# Nanobody substitutions against ubiquitin-like protein 5

Target, ubiquitin-like protein 5: MIEVVCNDRLGKKVRVKCNTDDTIGDLKKLIAAQTGTRWNKIVLKKWYTIFKDHVCLGDYEIHDGMNLELYYQ

Starting nanobody, numbered sequentially along the chain: QWQLVESGGGLVQAGGSLRLSCTASGFTLRIVGMGWYRQTAGNEREWVAFIQDDYDTFYADSVKGRFTISRDNAKNTVYLQMNSLKPEDTAVYYCAAFAKEKEGGEIVLQLYWGQGTPVTVSS

A model of the two together, with the target as the first chain:
Amino acid sequence: MIEVVCNDRLGKKVRVKCNTDDTIGDLKKLIAAQTGTRWNKIVLKKWYTIFKDHVCLGDYEIHDGMNLELYYQ
Amino acid sequence: QWQLVESGGGLVQAGGSLRLSCTASGFTLRIVGMGWYRQTAGNEREWVAFIQDDYDTFYADSVKGRFTISRDNAKNTVYLQMNSLKPEDTAVYYCAAFAKEKEGGEIVLQLYWGQGTPVTVSS
């Protein structure tokens, strides 16, 4: 169990408890619950990497306390 | 304590149908989405279907047109209607609840899993 923090451009934070075996798509589905947007309109990225829906968090080496950037399509 | 109780799995011939059910209870905050996943031995769990709120439905390409997810909020129950079943659909099917929880006075988002219901599709 890890916690990640997703930050949008307005400085809003979304806190998500997840496992490294969860996918980016699973994370987006959780975030959609808080933001009221459709999950597939959410973009997650870190620096120059746009995270793909089917990839597990662990494969991107996403770890506890990591901040991710949250955008909408 | 929270519960996700799955039912409806079993053995069915190819081309047949099954309807899975999952009832959620005991969550302290709101369940804001529900989904179905499946897993075969030695493989990662695969997303199958997701219902966001009461009406936005989403499907993996492999099941689109054959499976239908629906929700009965009065019963806190999600369903997966599986039609035109293929041997490739053989798996343990897991219910998932996408929830808002309260932790230390803050709201945190978390994913909860059922115990799984096995589905076998024979050729």

None of these binders was made or tested; all structures and outcomes were computed.

## CDR2 and the neighbouring loops

Against the target, F50Q with Q110W made for a far worse predicted binder than the starting design. The binder's Phe50, in CDR2, had rested against target Lys29 and Trp39, whereas glutamine only grazed Lys29 and Ala33. Nearby, binder Gln52 and Phe58 lost hold of target Trp39, and binder Asp56 lost its salt bridge to target Arg38. In CDR3, Trp110 lay against target Lys17 as glutamine had. The damage therefore seemed to centre on position 50, although the substitutions were not separated.

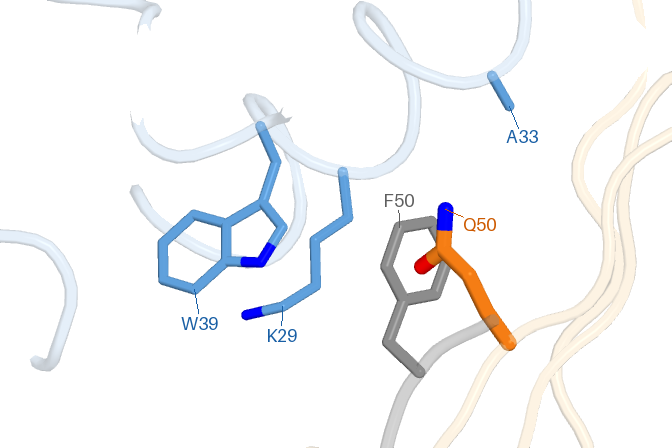
F50Q beside target Lys29, Ala33 and Trp39, with the old side chain gray, the new one orange and target residues blue. Here and below, any dashes link polar atoms that lie close in one sampled model; the text goes by what most predictions agree on, which may be fewer bonds.

Weaker binding to the target was computed for V32I. Val32, in the binder's CDR1, had sat against target Ala33. With isoleucine, the nanobody docked differently and the side chain only brushed target Leu30. The contacts did not explain why so small an addition moved the binder.

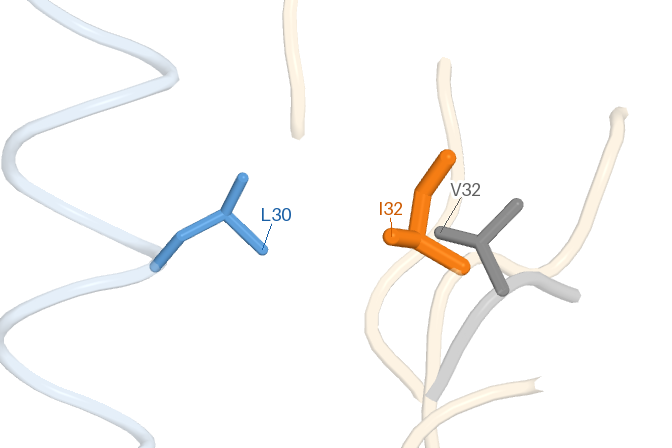
V32I near target Leu30, with the old binder laid onto the new pose.

According to the structural model, Q52E, F58W and I107E together greatly decreased binding. The mutant could not be placed reliably on the target. Previously, binder Gln52 had hydrogen-bonded to the backbone of target Thr37 and Trp39, binder Phe58 had covered target Arg38 and Trp39, and CDR3 Ile107 had skimmed target Gln34. Glutamate cannot donate hydrogen bonds as glutamine does, which may have contributed.

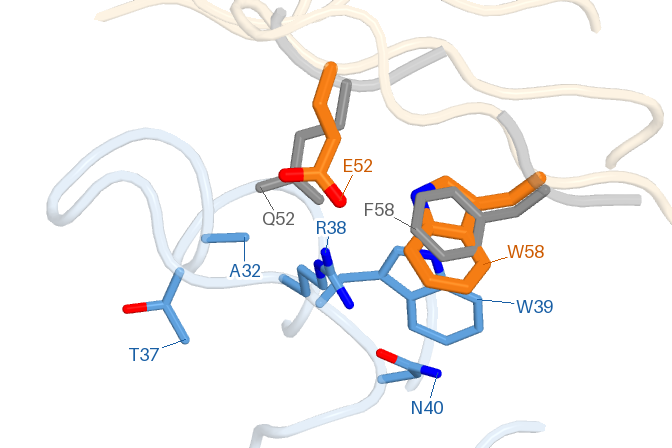
F58W and Q52E with target Ala32, Thr37, Arg38, Trp39 and Asn40.

When the binder took on Q52T, D56I and F58Y, its engagement with the target was predicted to be impaired. The pose changed, and CDR2 gave up its contacts along target Thr37 to Trp39. Binder Thr52 found no lasting partner, Ile56 just reached target Lys17, and Tyr58 lay against and hydrogen-bonded to target Gln34. These new contacts apparently did not replace the old ones, but no single substitution could be blamed.

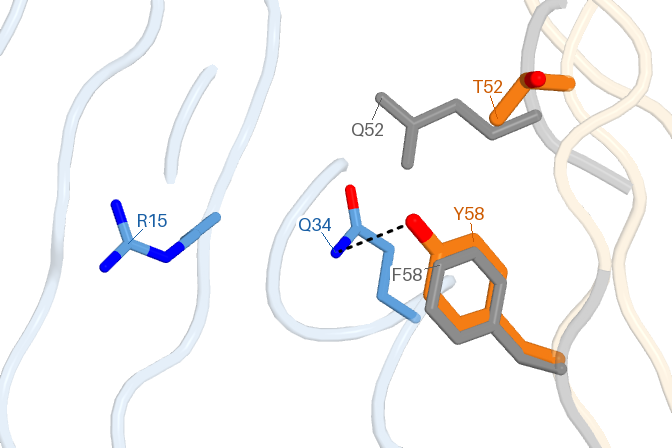
F58Y and Q52T with target Arg15 and Gln34, the old binder superimposed on the new pose.

F50I plus E103D versus the running best gave a large predicted binding advantage to the running best. No dependable pose emerged. Isoleucine removed the ring that had met target Lys29 and Trp39. Aspartate shortened CDR3 Glu103, which had formed salt bridges with target Arg15 and Lys17 while lying near the like-charged target Glu3. Either the lost surface or the lost reach could have mattered.

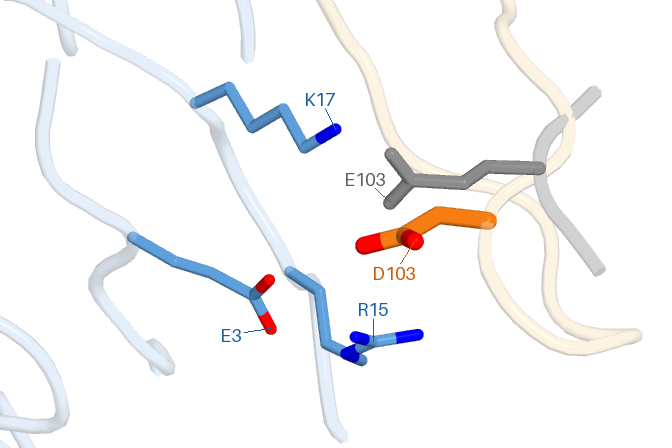
E103D with target Glu3, Arg15 and Lys17.

## CDR3 packing and the Lys29–Trp39 patch on the target

F98L with K100V, both in CDR3, made for a much worse binder in the prediction, with no trustworthy placement on the target. Binder Phe98 had leaned on Lys29 and Leu30 of the target's helix, while binder Lys100 had made only glancing contact with target Gln34. Leucine kept the hydrophobic character but lacked the broad, flat ring, a plausible cost that this pair did not isolate.

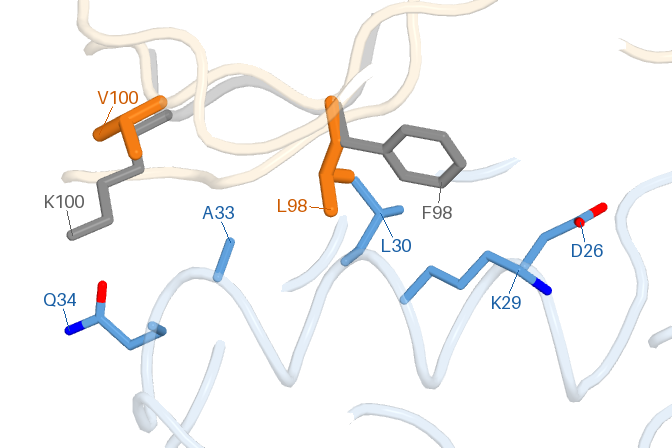
F98L and K100V laid onto the earlier design's pose, with target Asp26, Lys29, Leu30, Ala33 and Gln34.

Far weaker binding was computed for Q52Y. Binder Gln52 had bonded to the backbone of target Thr37 and Trp39. In a different pose, tyrosine instead lay against target Lys17 and hydrogen-bonded to its backbone. This suggested that the original site suited a slender, flexible amide much better than a bulky ring.

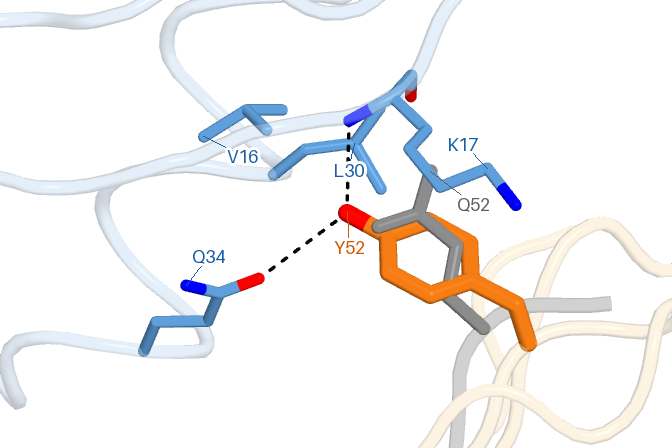
Q52Y with target Val16, Lys17, Leu30 and Gln34, the old binder overlaid on the new pose.

In the structural model, the combination of D56G, L109G and Q110M decreased binding. CDR3 Leu109 had nestled among target Val14, Val16, Leu30, Ile31 and Gln34, its backbone pairing with that of target Arg15 and Lys17. Binder Asp56 had bridged to target Arg38, and binder Gln110 had rested on target Lys17. The pose shifted and none of the replacements kept a stable contact. Binder Glu103 also lost its salt bridge to target Arg15, and binder Leu111 left target Asp26. Glycine at 109 plausibly both emptied a hydrophobic pocket and loosened the paired backbone, though it was not tried alone.

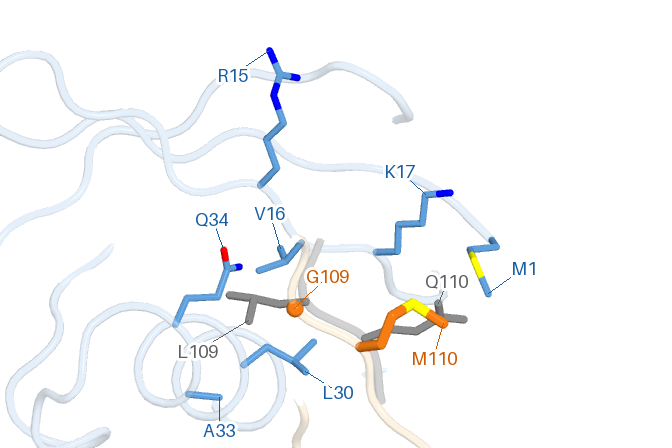
L109G and Q110M with target residues including Arg15, Val16, Lys17, Leu30 and Gln34.

With F50D, the binder's engagement with the target was expected to be severely impaired. Aspartate made no persistent contact where phenylalanine had met target Lys29 and Trp39, despite the lysine's opposite charge. Binder Gln52 lost its hydrogen bonds to the target backbone, and binder Asp56 its salt bridge to target Arg38. The ring thus appeared to help seat the rest of CDR2.

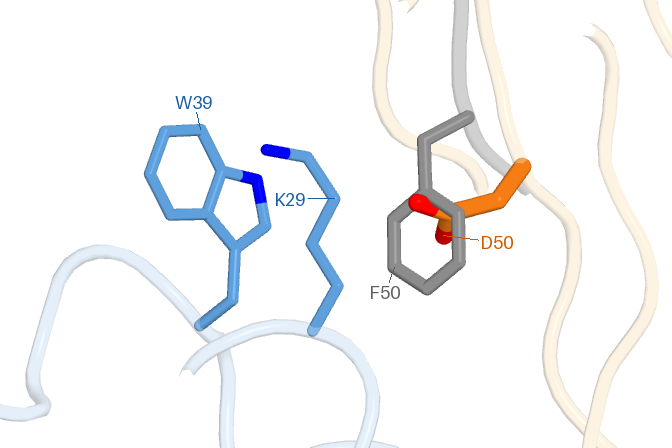
F50D beside target Lys29 and Trp39.

Comparing Q52T, F58N and K100V with the running best, predicted binding strongly favored the running best. The model found no convincing arrangement of the complex. All the side chains became smaller: binder Gln52 had reached the target backbone, Phe58 had covered target Arg38 and Trp39, and Lys100 had brushed target Gln34. Both Q52T and K100V had appeared in earlier losing mutants, but always in company, so their shares remained unknown.

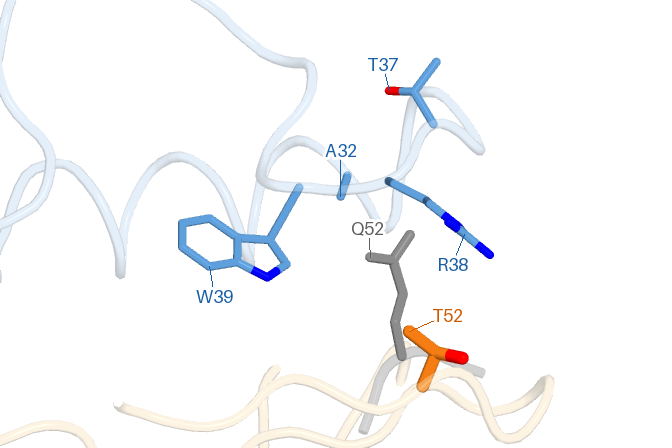
Q52T laid onto the earlier design's pose, with target Ala32, Thr37, Arg38 and Trp39.

Against the target, F50W made for a far poorer modelled binder. The nanobody adopted another pose, with its Trp50 on target Ala33 instead of Lys29 and Trp39. Aromatic character alone was evidently insufficient. Together with the glutamine, isoleucine and aspartate mutants, this pointed to a site fitted to phenylalanine's size and shape.

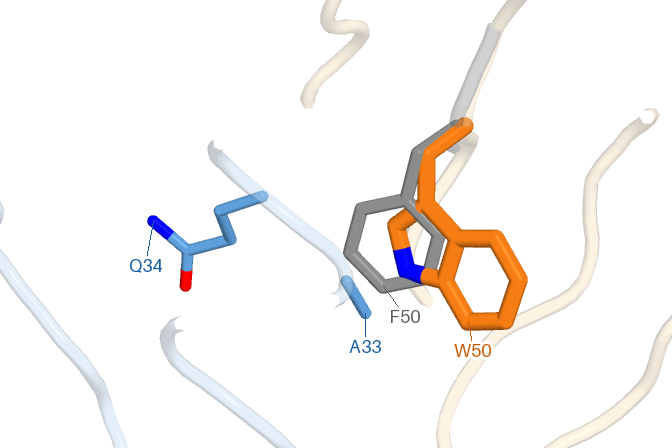
F50W with target Ala33 and Gln34, the old binder laid onto the new pose.

## Loops around the target's helical face

Tighter binding to the target was computed for F58D, F98Y and L111I together. In CDR2, Asp58 exchanged ring packing on target Arg38 and Trp39 for a hydrogen bond to Trp39, whose indole NH is a natural partner for a carboxylate. In CDR3, Tyr98 retained the contacts with target Lys29 and Leu30, and Ile111 those with target Asp26 and Leu30. Binder Gln52 lost its bond to the target's Trp39 backbone, while binder Glu103 no longer lay near target Glu3. The new bond, reduced repulsion or a subtly better fit might each have helped. All three substitutions were carried forward in the new running best.

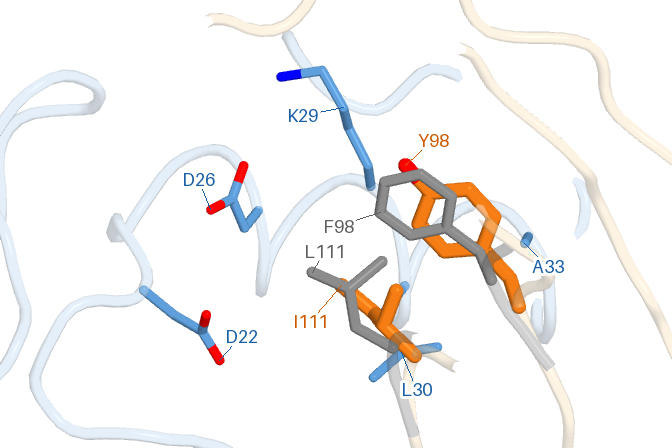
F98Y and L111I with target Asp22, Asp26, Lys29, Leu30 and Ala33.

According to the structural model, K102I increased binding to the target. Neither lysine nor isoleucine at this CDR3 position touched the target consistently. However, binder Lys100 now lay against and hydrogen-bonded to target Gln34, and binder Glu106 gained a salt bridge with target Lys13. The effect was presumably indirect, perhaps because the branched side chain changed the loop's preferred shape. K102I joined the running best.

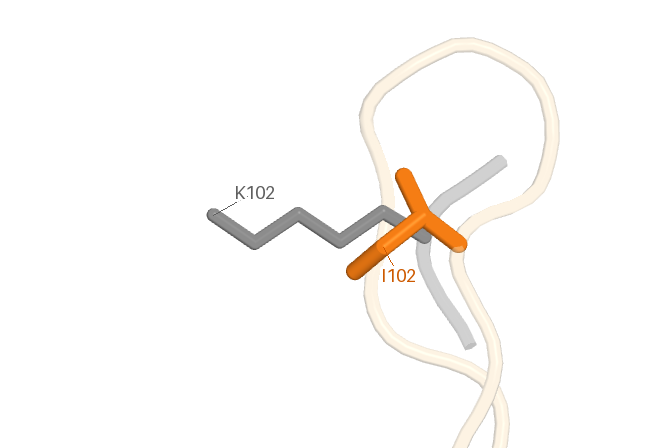
K102I, with no target residue close enough to be drawn.

When the binder took on V32Y, G33K and F50I, its predicted engagement was heavily impaired. No reliable pose remained. CDR1 Val32 had rested on target Ala33, with binder Gly33 just touching the same residue, so much larger side chains there may have crowded the helix. The mutant also lacked Phe50, whose replacement had been costly each time, so CDR1 could not be judged separately.

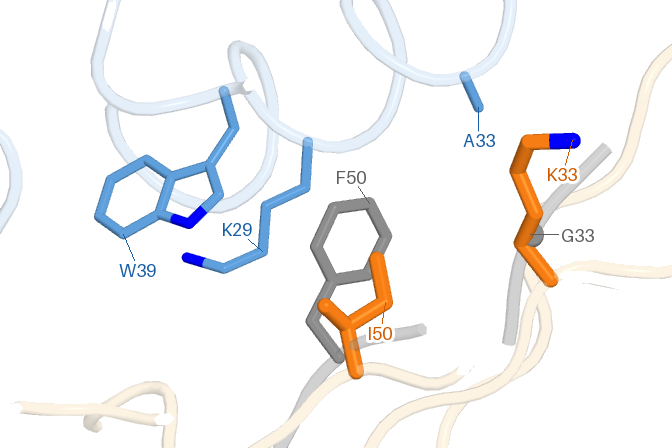
F50I and G33K with target Lys29, Ala33 and Trp39.

V32I plus D56I versus the running best gave the predicted binding advantage to the mutant. Binder Ile32 kept valine's contact with target Ala33 and extended it to Gln34. Binder Ile56 traded the salt bridge with target Arg38 for packing against that residue, whose long hydrocarbon stem can suit a nonpolar partner. Both substitutions were kept. On the starting design, V32I alone had been unfavorable, as had a combination containing D56I. Either the intervening substitutions changed what position 32 could accept, or D56I supplied the benefit here.

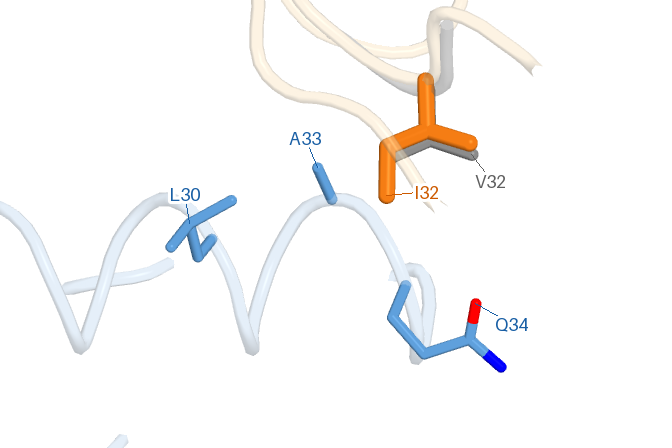
V32I with target Leu30, Ala33 and Gln34.

## CDR3 along the target's strand

Against the target, E106V made for an essentially unchanged predicted binder. Binder Glu106 had formed salt bridges with target Lys13 and Arg15, and valine kept only the packing against Arg15. Binder Glu103 and Val108 also lost their contacts with that arginine. These salt bridges seemed to add little net benefit, as is common for charge pairs that compete with water. The running best retained Glu106.

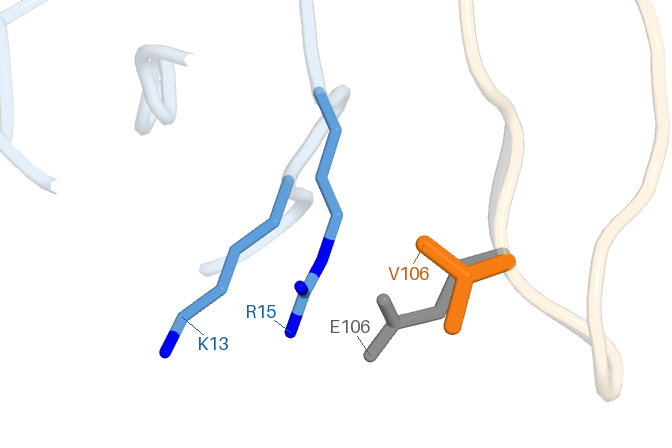
E106V beside target Lys13 and Arg15.

Much weaker binding was computed for V108Q with L109I. Binder Val108 had lain across target Arg15 and Lys17, while Leu109 paired with their backbone and tucked among target Val14, Leu30, Ile31 and Gln34. Both positions now left the strand for the helix. Binder Gln108 hydrogen-bonded to target Lys29, while Ile109 made backbone hydrogen bonds to target Asp26 and Lys29 and rested on Asp26 and Leu30. Binder Lys100 also lost target Gln34, and binder Gln52 lost a bond to the target's Ala32 backbone. Broken strand pairing was a likely cost, though either substitution could have caused it, and neither was kept.

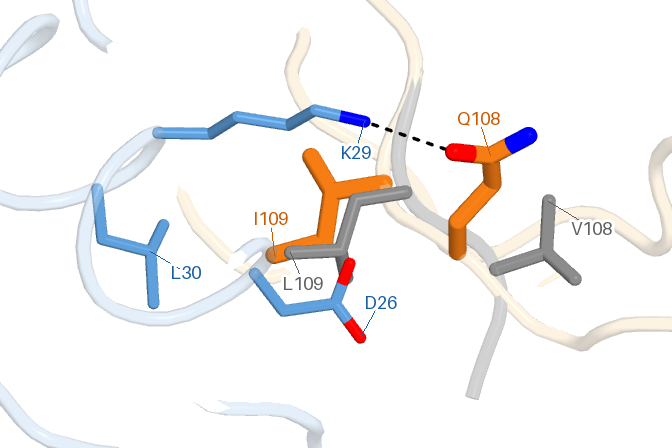
L109I and V108Q with target Asp26, Lys29 and Leu30, the old binder superimposed on the new pose.

## The whole interface

The best design overall carried V32I, D56I, F58D, F98Y, K102I and L111I. It was predicted to bind far better than the starting nanobody, and its interface was modelled with confidence.

Final nanobody: QWQLVESGGGLVQAGGSLRLSCTASGFTLRIIGMGWYRQTAGNEREWVAFIQDDYITDYADSVKGRFTISRDNAKNTVYLQMNSLKPEDTAVYYCAAYAKEIEGGEIVLQIYWGQGTPVTVSS

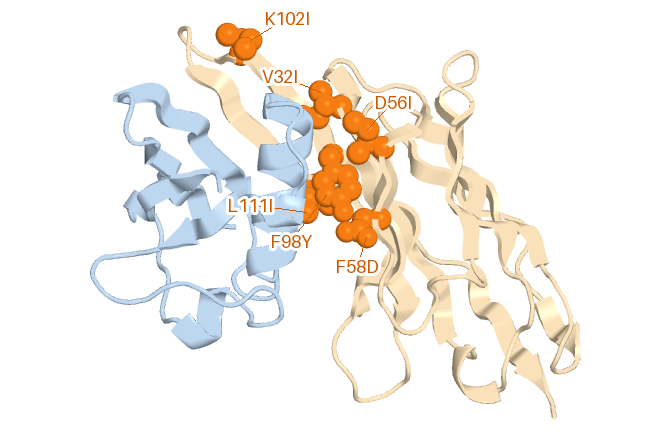
The final complex, with the target pale blue, the binder pale orange and side chains that differ from the start as orange spheres.

The predictions favored a binder that held both the target's helical face and its adjoining strand. On the helical side, the clearest preference was for binder Phe50, which shared target Lys29 and Trp39 with framework Trp47. Binder Gln52 supplied an amide for the target backbone, and framework Tyr37 hydrogen-bonded to target Asp26. The favored combinations also placed an aromatic ring at binder position 98, isoleucines at 32, 56 and 111, and a hydrogen-bond acceptor at 58, although their individual benefits were not isolated.

On the strand side, the predictions favored keeping binder Val108 and Leu109, with the CDR3 backbone paired to target Arg15 and Lys17 and the leucine buried between strand and helix. Isoleucine was preferred to lysine at binder position 102 without any steady contact of its own, whereas the negative charges at 56 and 106 appeared dispensable. The changes to avoid, by these predictions, were replacing Phe50 with smaller, polar or bulkier residues, giving up Gln52, and combinations that pulled CDR3 off the target's strand.